Interviewer: The target is the type VII secretion system (Wss) protein ESAT-6 from Thermomonosporaceae.

Target sequence: MSTYPPSPGTLRSPSDPPPAGDTQRPNPEYADLYQAYQRAFESAHTLEKALDPPVRTAGDAWVGPAARGWQNDLETQRGELKKAATQILWDIYGALSKVPPFIPK

Starting minibinder: MSAEELEEVIEELKEEVKKNRGGGKALKIVLNQLSHLVSIEESLEPEAEGQSGEERKILEEVAEEIKEASSELQEELEEILEEISS

Co-folded model of the target and the binder:
Amino acid sequence: MSTYPPSPGTLRSPSDPPPAGDTQRPNPEYADLYQAYQRAFESAHTLEKALDPPVRTAGDAWVGPAARGWQNDLETQRGELKKAATQILWDIYGALSKVPPFIPK
Amino acid sequence: MSAEELEEVIEELKEEVKKNRGGGKALKIVLNQLSHLVSIEESLEPEAEGQSGEERKILEEVAEEIKEASSELQEELEEILEEISS
Repeated sequence: MSTYPPSPGTLRSPSDPPPAGDTQRPNPEYADLYQAYQRAFESAHTLEKALDPPVRTAGDAWVGPAARGWQNDLETQRGELKKAATQILWDIYGALSKVPPFIPK
Repeated sequence: MSAEELEEVIEELKEEVKKNRGGGKALKIVLNQLSHLVSIEESLEPEAEGQSGEERKILEEVAEEIKEASSELQEELEEILEEISS
């Protein structure tokens, strides 16, 4: 159970009205990172599930005590992939958190 | 994906990591995983050839599913990188 960072929908959107009205504009750097975060957030579910089918099928082939290095490697990679998916989100969220959503005109 | 193509992707992602403000470590981990999955698939071929009947069919299916998963992972990784670098 990996802990995800806050979803994009809970964050300030580049499309929100600037808090200082006519004196501010959306920060293009924030908008680019926000879009990347949205894409990564959708992709994380796909990344986390990608190795489930081959792990499941491998279990059907080998029920006895296995000396199979490749099956252990595959299961390890699935676990590492799930961690990496979560970490990608935290890395982008961290970069996004350092950038103001709006900047002076 | 051939080993040479994977090396090219690794070098490209390394350059992007040097220029981007986030995601570098985790993206490199996924990239290394793609290389590792190729190695697992390659180790399955001789094991499948050494089996017959149902066991061979299952091992061949595992190899195909690894190949499909690797393609899916590469696509998702490339889409994230495109968004970060745009």

Designer: All structures here are predictions, and every effect on binding is computed from them rather than measured.

Interviewer: What happens with R21->Q, L73->F and S86->D in the binder?

Designer: Computed binding drops sharply. L73, on the second helix, originally nestles among target L47, A50 and L81, while loop residues R21 and S86 only graze the target. Phenylalanine may be too bulky there, but the mutant cannot be placed reliably, so the cause is uncertain.

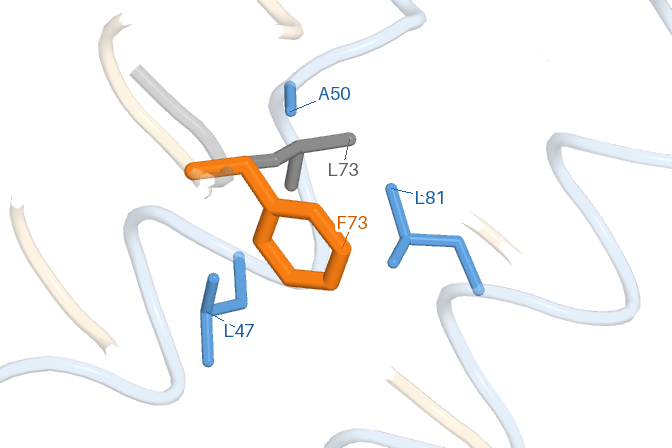
L73->F beside target L47, A50 and L81, with the old side chain gray, the new one orange and target residues blue. The close-ups each come from a single predicted structure, whose polar contacts are dashed; the text goes by what most predictions agree on, which may be fewer bonds.

Interviewer: And E72->Q?

Designer: It scores level with the start. Both side chains rest against target T46 from the second helix, so the negative charge seems dispensable.

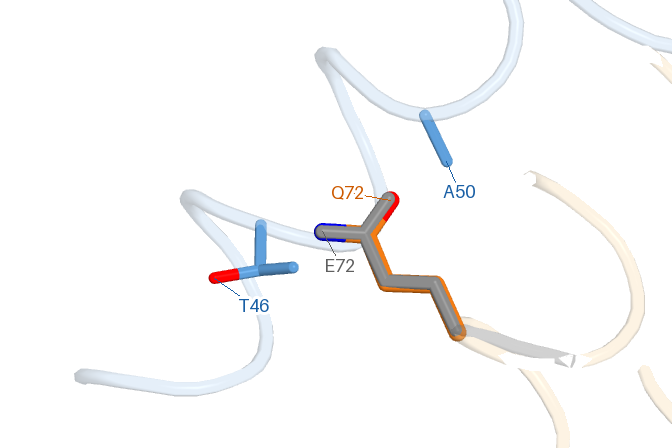
E72->Q near target T46 and A50.

Interviewer: What about A26->P with I58->F?

Designer: Predicted binding hardly moves. Proline, early in the first helix, keeps alanine's contacts with target Q87 and I88 and adds D91. Phenylalanine stays on target A61 but trades T57 and D60 for A58 and W70, with no net benefit for the pair.

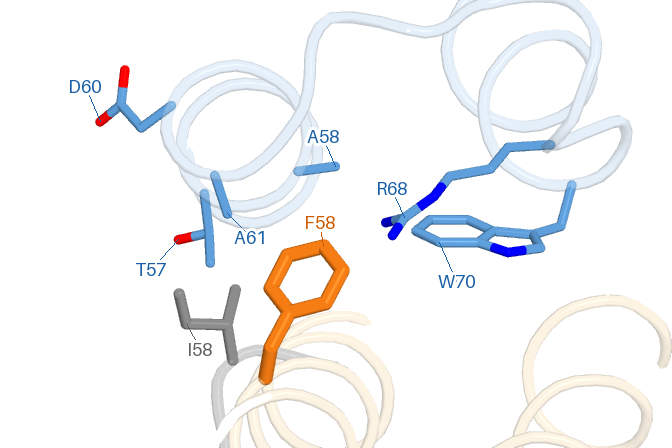
I58->F near target T57, A58, D60, A61 and W70.

Interviewer: How do R21->K, V30->F and I66->L fare?

Designer: They are computed to be strongly unfavorable. F30 presses against target L47 and L81, where valine had only slight contacts. L66 keeps target P54 but loses L74, and K21 finds no lasting partner. Crowding by the ring or a poorer fit at 66 could be responsible.

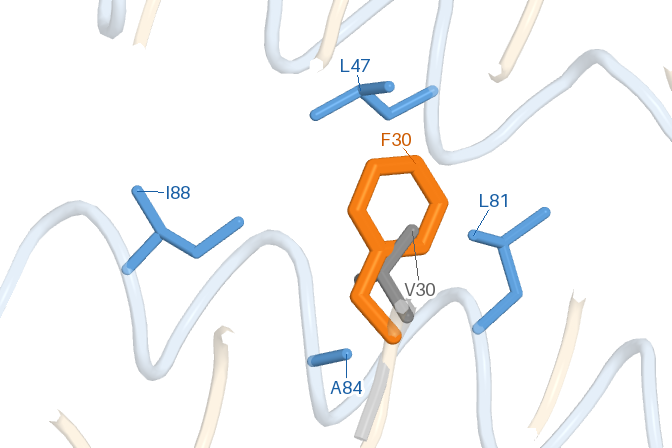
V30->F among target L47, L81, A84 and I88.

Interviewer: And L59->A with I84->N?

Designer: This design scores far below the start. Alanine gives up leucine's contact with target W70, and asparagine puts a polar group where isoleucine brushed target A36 and I92. Binder Q33 also loses contacts. Both mutations remove hydrophobic surface, so either could matter.

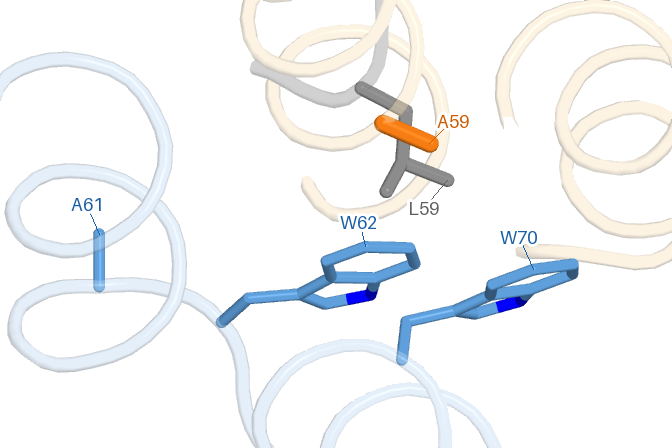
L59->A near target A61, W62 and W70.

Interviewer: What do Q33->V and E61->K do?

Designer: They are predicted to boost binding, making this the best design so far. On the first helix, valine gives up glutamine's hydrogen bonds to target Q77 but lies against Q77 and L81. K61 touches target T57, as glutamate did. A compact nonpolar group may suit the patch around L81, though the charge reversal could also contribute.

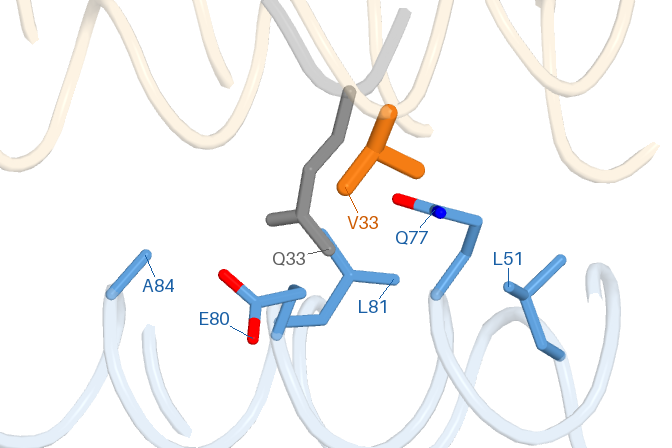
Q33->V near target L51, Q77, E80, L81 and A84.

Interviewer: On that background, what about G22->I, E47->H and I84->L?

Designer: Computed binding goes up, and all three carry forward. Loop residue I22 reaches target D91 and I92, where glycine had no stable contact, and L84 settles against target A36 and I92. H47 retains glutamate's hydrogen bond to target W70 and adds contact with A66. Covering I92 from both positions plausibly helps, but no mutation is tested alone.

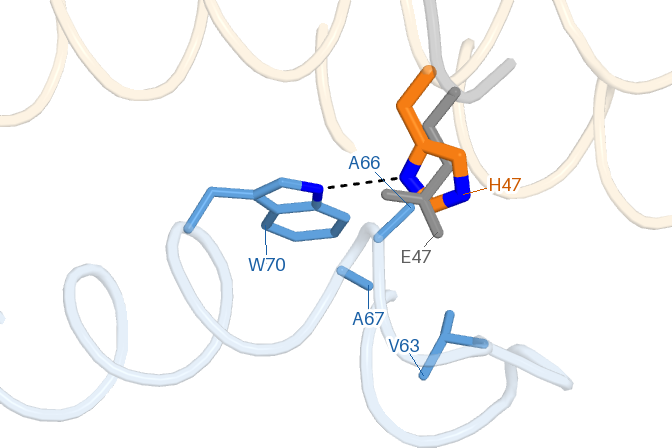
E47->H near target V63, A66, A67 and W70.

Interviewer: What if A26->P is paired with L59->A?

Designer: The pair scores about the same as the best design so far. Proline preserves contacts with target A84, Q87 and I88. A59 again lets go of target W70, while binder S43 gains a hydrogen bond to it. That casts suspicion on I84->N in the earlier drop, although the backgrounds differ.

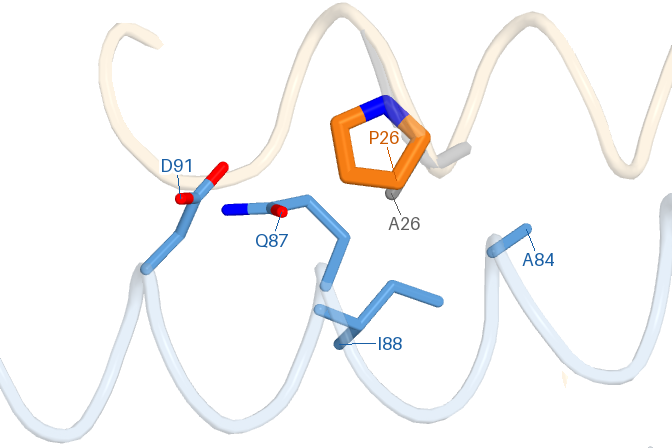
A26->P near target A84, Q87, I88 and D91.

Interviewer: And G23->N with E55->F?

Designer: Together they are predicted to diminish binding greatly. N23, in the loop, skims target D91 as glycine did. Glutamate 55 only grazed target W62, whereas phenylalanine leans on the target loop at A61 and V63. Binder H47 loses its hydrogen bond to target W70, so the ring may be disturbing that end of the interface.

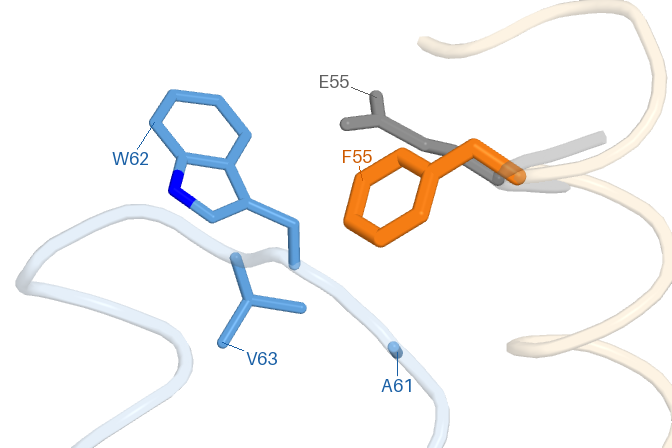
E55->F beside target A61, W62 and V63.

Interviewer: What does A69->S do?

Designer: It is computed to be neutral. On the second helix, alanine lightly touches target A50 and L51, and serine hydrogen-bonds to the A50 backbone. That bond may merely repay the cost of taking a hydroxyl out of water.

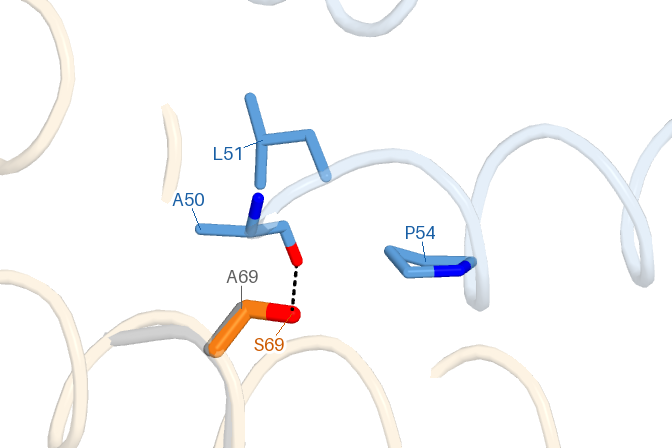
A69->S near target A50, L51 and P54.

Interviewer: How about E79->A and E83->I?

Designer: Computed binding holds steady. Late in the second helix, position 79 loses its salt bridge to target R39 and position 83 its hydrogen bond to target Q35, though both still touch those residues. These polar links seem to add little, perhaps because water competes for them.

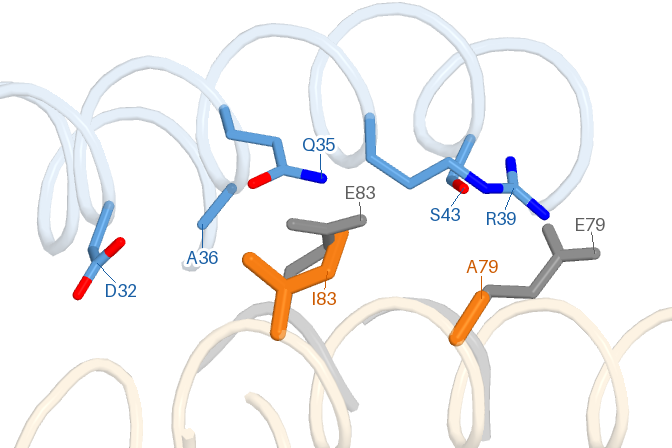
E79->A and E83->I near target Q35, A36 and R39.

Interviewer: And G23->N by itself?

Designer: It scores above the best design so far and takes its place. Asparagine still only skims target D91, so its own contacts don't explain the gain. Binder R21 now meets target L33, hinting at a repositioned loop. This also points to E55->F as the liability in the earlier pair.

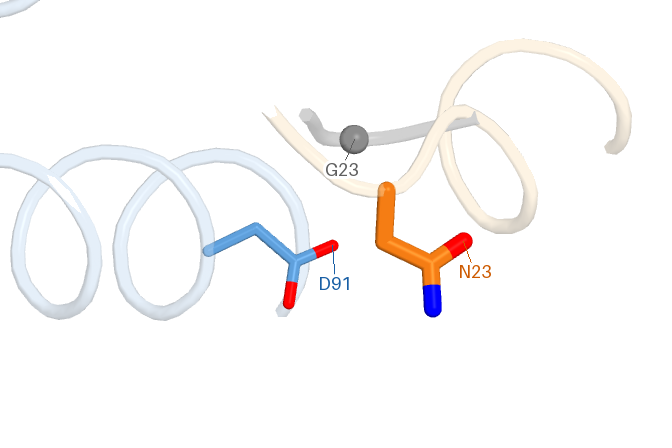
G23->N beside target D91.

Interviewer: What about I58->F alone?

Designer: Predicted binding is essentially unchanged. The ring keeps target T57 and A61 and adds A58, but binder V62 loses A58, so the contact just passes between neighbors.

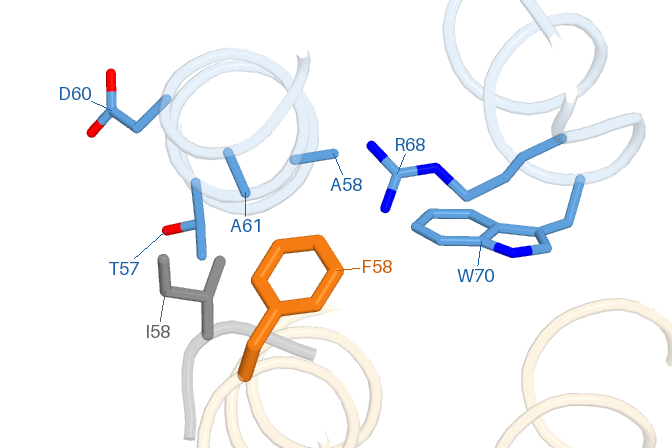
I58->F near target T57, A58 and A61.

Interviewer: And A69->V?

Designer: Computed binding goes down steeply. Valine makes fuller contact with target A50, L51 and P54, yet binder L73 loses A50, and binder R21 and I22 lose target L33 and I92. Since alanine and serine both fit, the branched side chain probably wedges the proteins apart.

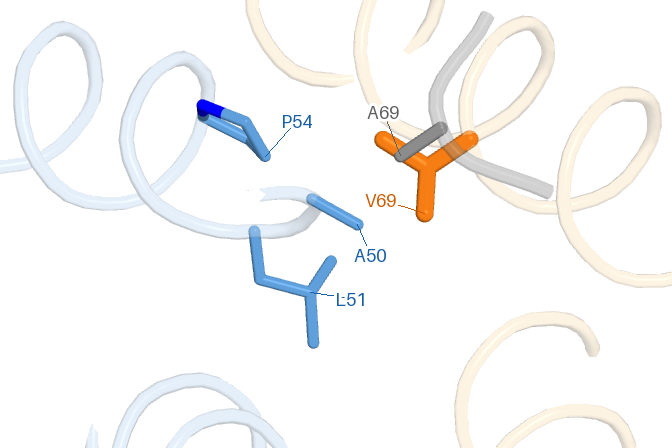
A69->V against target A50, L51 and P54.

Interviewer: How does E83->A fare?

Designer: It scores on a par with the best design so far. Alanine loses target Q35 but stays against A36 and R39, further evidence that the hydrogen bond is optional.

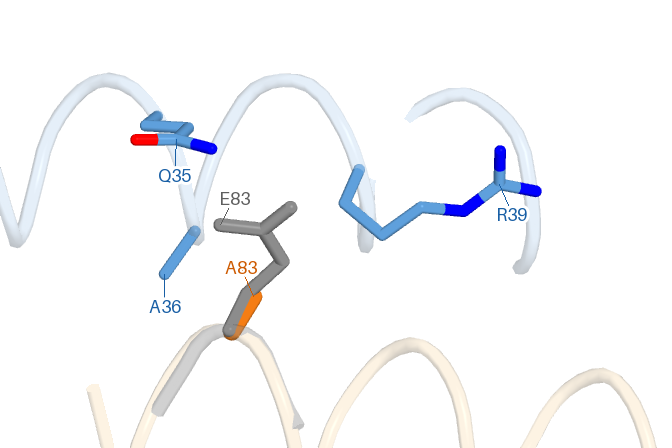
E83->A near target Q35, A36 and R39.

Interviewer: And V62->L together with E83->A?

Designer: Again there is no appreciable predicted change. Leucine keeps target T57 and A58 and swaps W70 for P54, which binder I66 loses. A83 behaves as before, so position 62 apparently has room for either side chain.

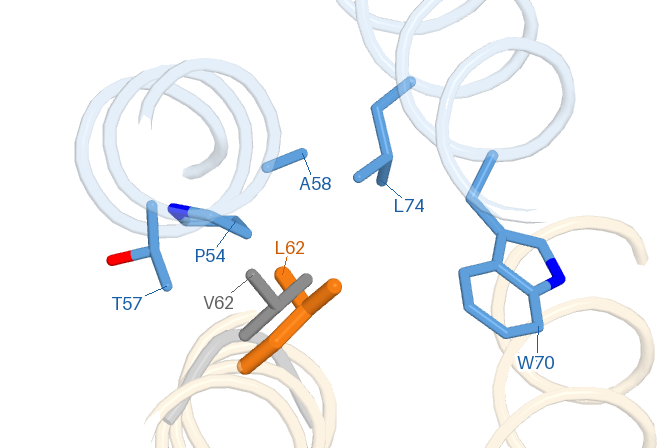
V62->L among target P54, T57, A58, W70 and L74.

Interviewer: What about I58->F, I66->T and L73->I?

Designer: The combination is computed to make little difference. F58 touches only target A61, and T66 has a looser hold on target P54 and L74. I73 retains leucine's contacts with target L47, A50 and L81, suggesting that an aliphatic group of that size fits.

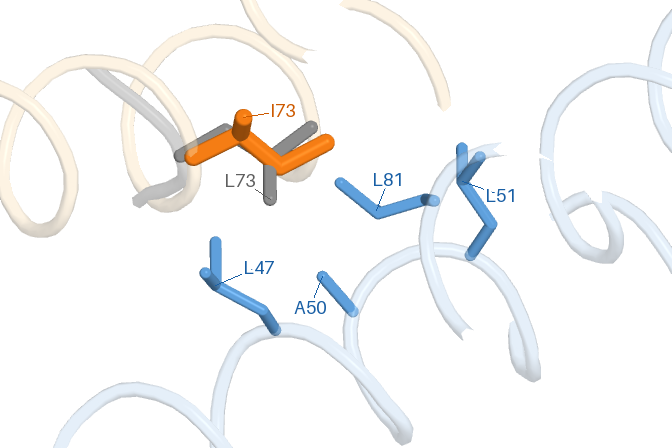
L73->I among target L47, A50, L51 and L81.

Interviewer: And L37->F with I40->Y?

Designer: They score well below the best design so far, a large loss. F37 meets target L51 as leucine did. Y40 hydrogen-bonds to target D73 and touches L74 and Q77, but abandons W70. Two rings may overfill this face of the first helix, though their effects cannot be separated.

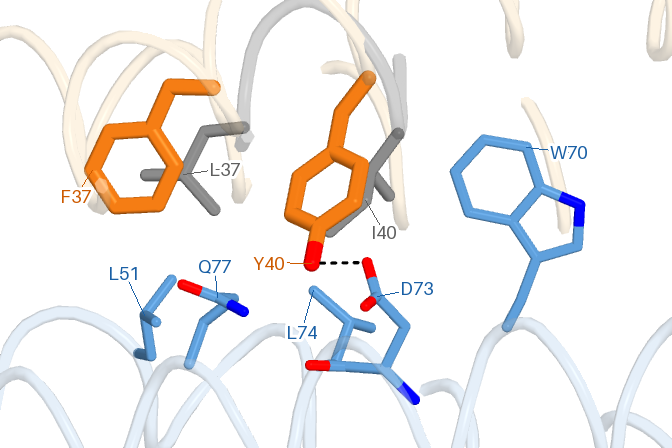
L37->F and I40->Y near target L51, W70, D73, L74 and Q77.

Interviewer: What does A69->S do with N23 present?

Designer: Computed binding stays put. Serine again turns a light touch on target A50 and L51 into a hydrogen bond to the A50 backbone, and is not retained.

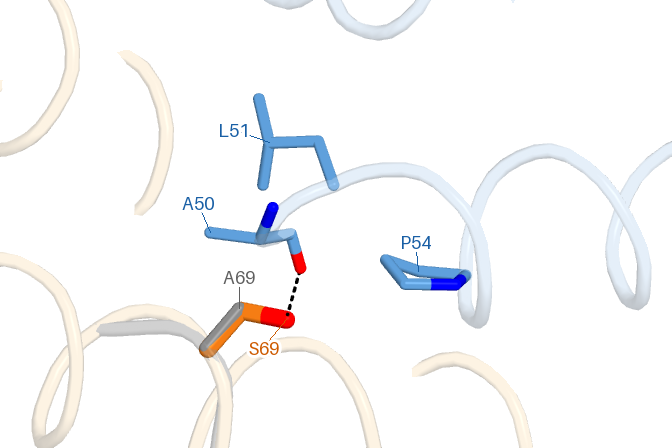
A69->S beside target A50, L51 and P54.

Interviewer: Which design is best overall?

Designer: The one carrying G22->I, G23->N, Q33->V, E47->H, E61->K and I84->L. It scores far above the start, with a confidently predicted interface.

Final sequence: MSAEELEEVIEELKEEVKKNRINGKALKIVLNVLSHLVSIEESLEPHAEGQSGEERKILEKVAEEIKEASSELQEELEEILEELSS

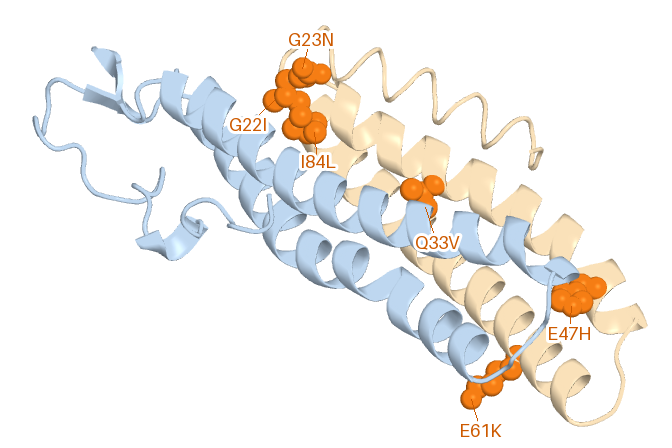
The final complex, with the target pale blue, the binder pale orange and side chains that differ from the start as orange spheres.

Interviewer: What does this target want from a binder?

Designer: The predictions favor two helices presenting mostly aliphatic side chains of moderate size. Binder V30, V33, L37 and L73 cover target L47, L51 and L81, while I40, L44, V62 and I66 gather around target W70 and L74. At one end, H47 hydrogen-bonds to target W70. At the other, I22 and L84 cover target I92, and the binder loop prefers asparagine to glycine at 23.

Binder position 69 should stay small, as alanine or serine. The glutamates at 72, 79 and 83 are replaceable, while E65 and E76 make polar contacts that remain untested. Phenylalanine is tolerated at 58 but looks harmful at 55. Rings at 30, 37, 40 and 73, and asparagine at 84, are best treated with caution: each appears only alongside other mutations, in designs with much weaker predicted binding.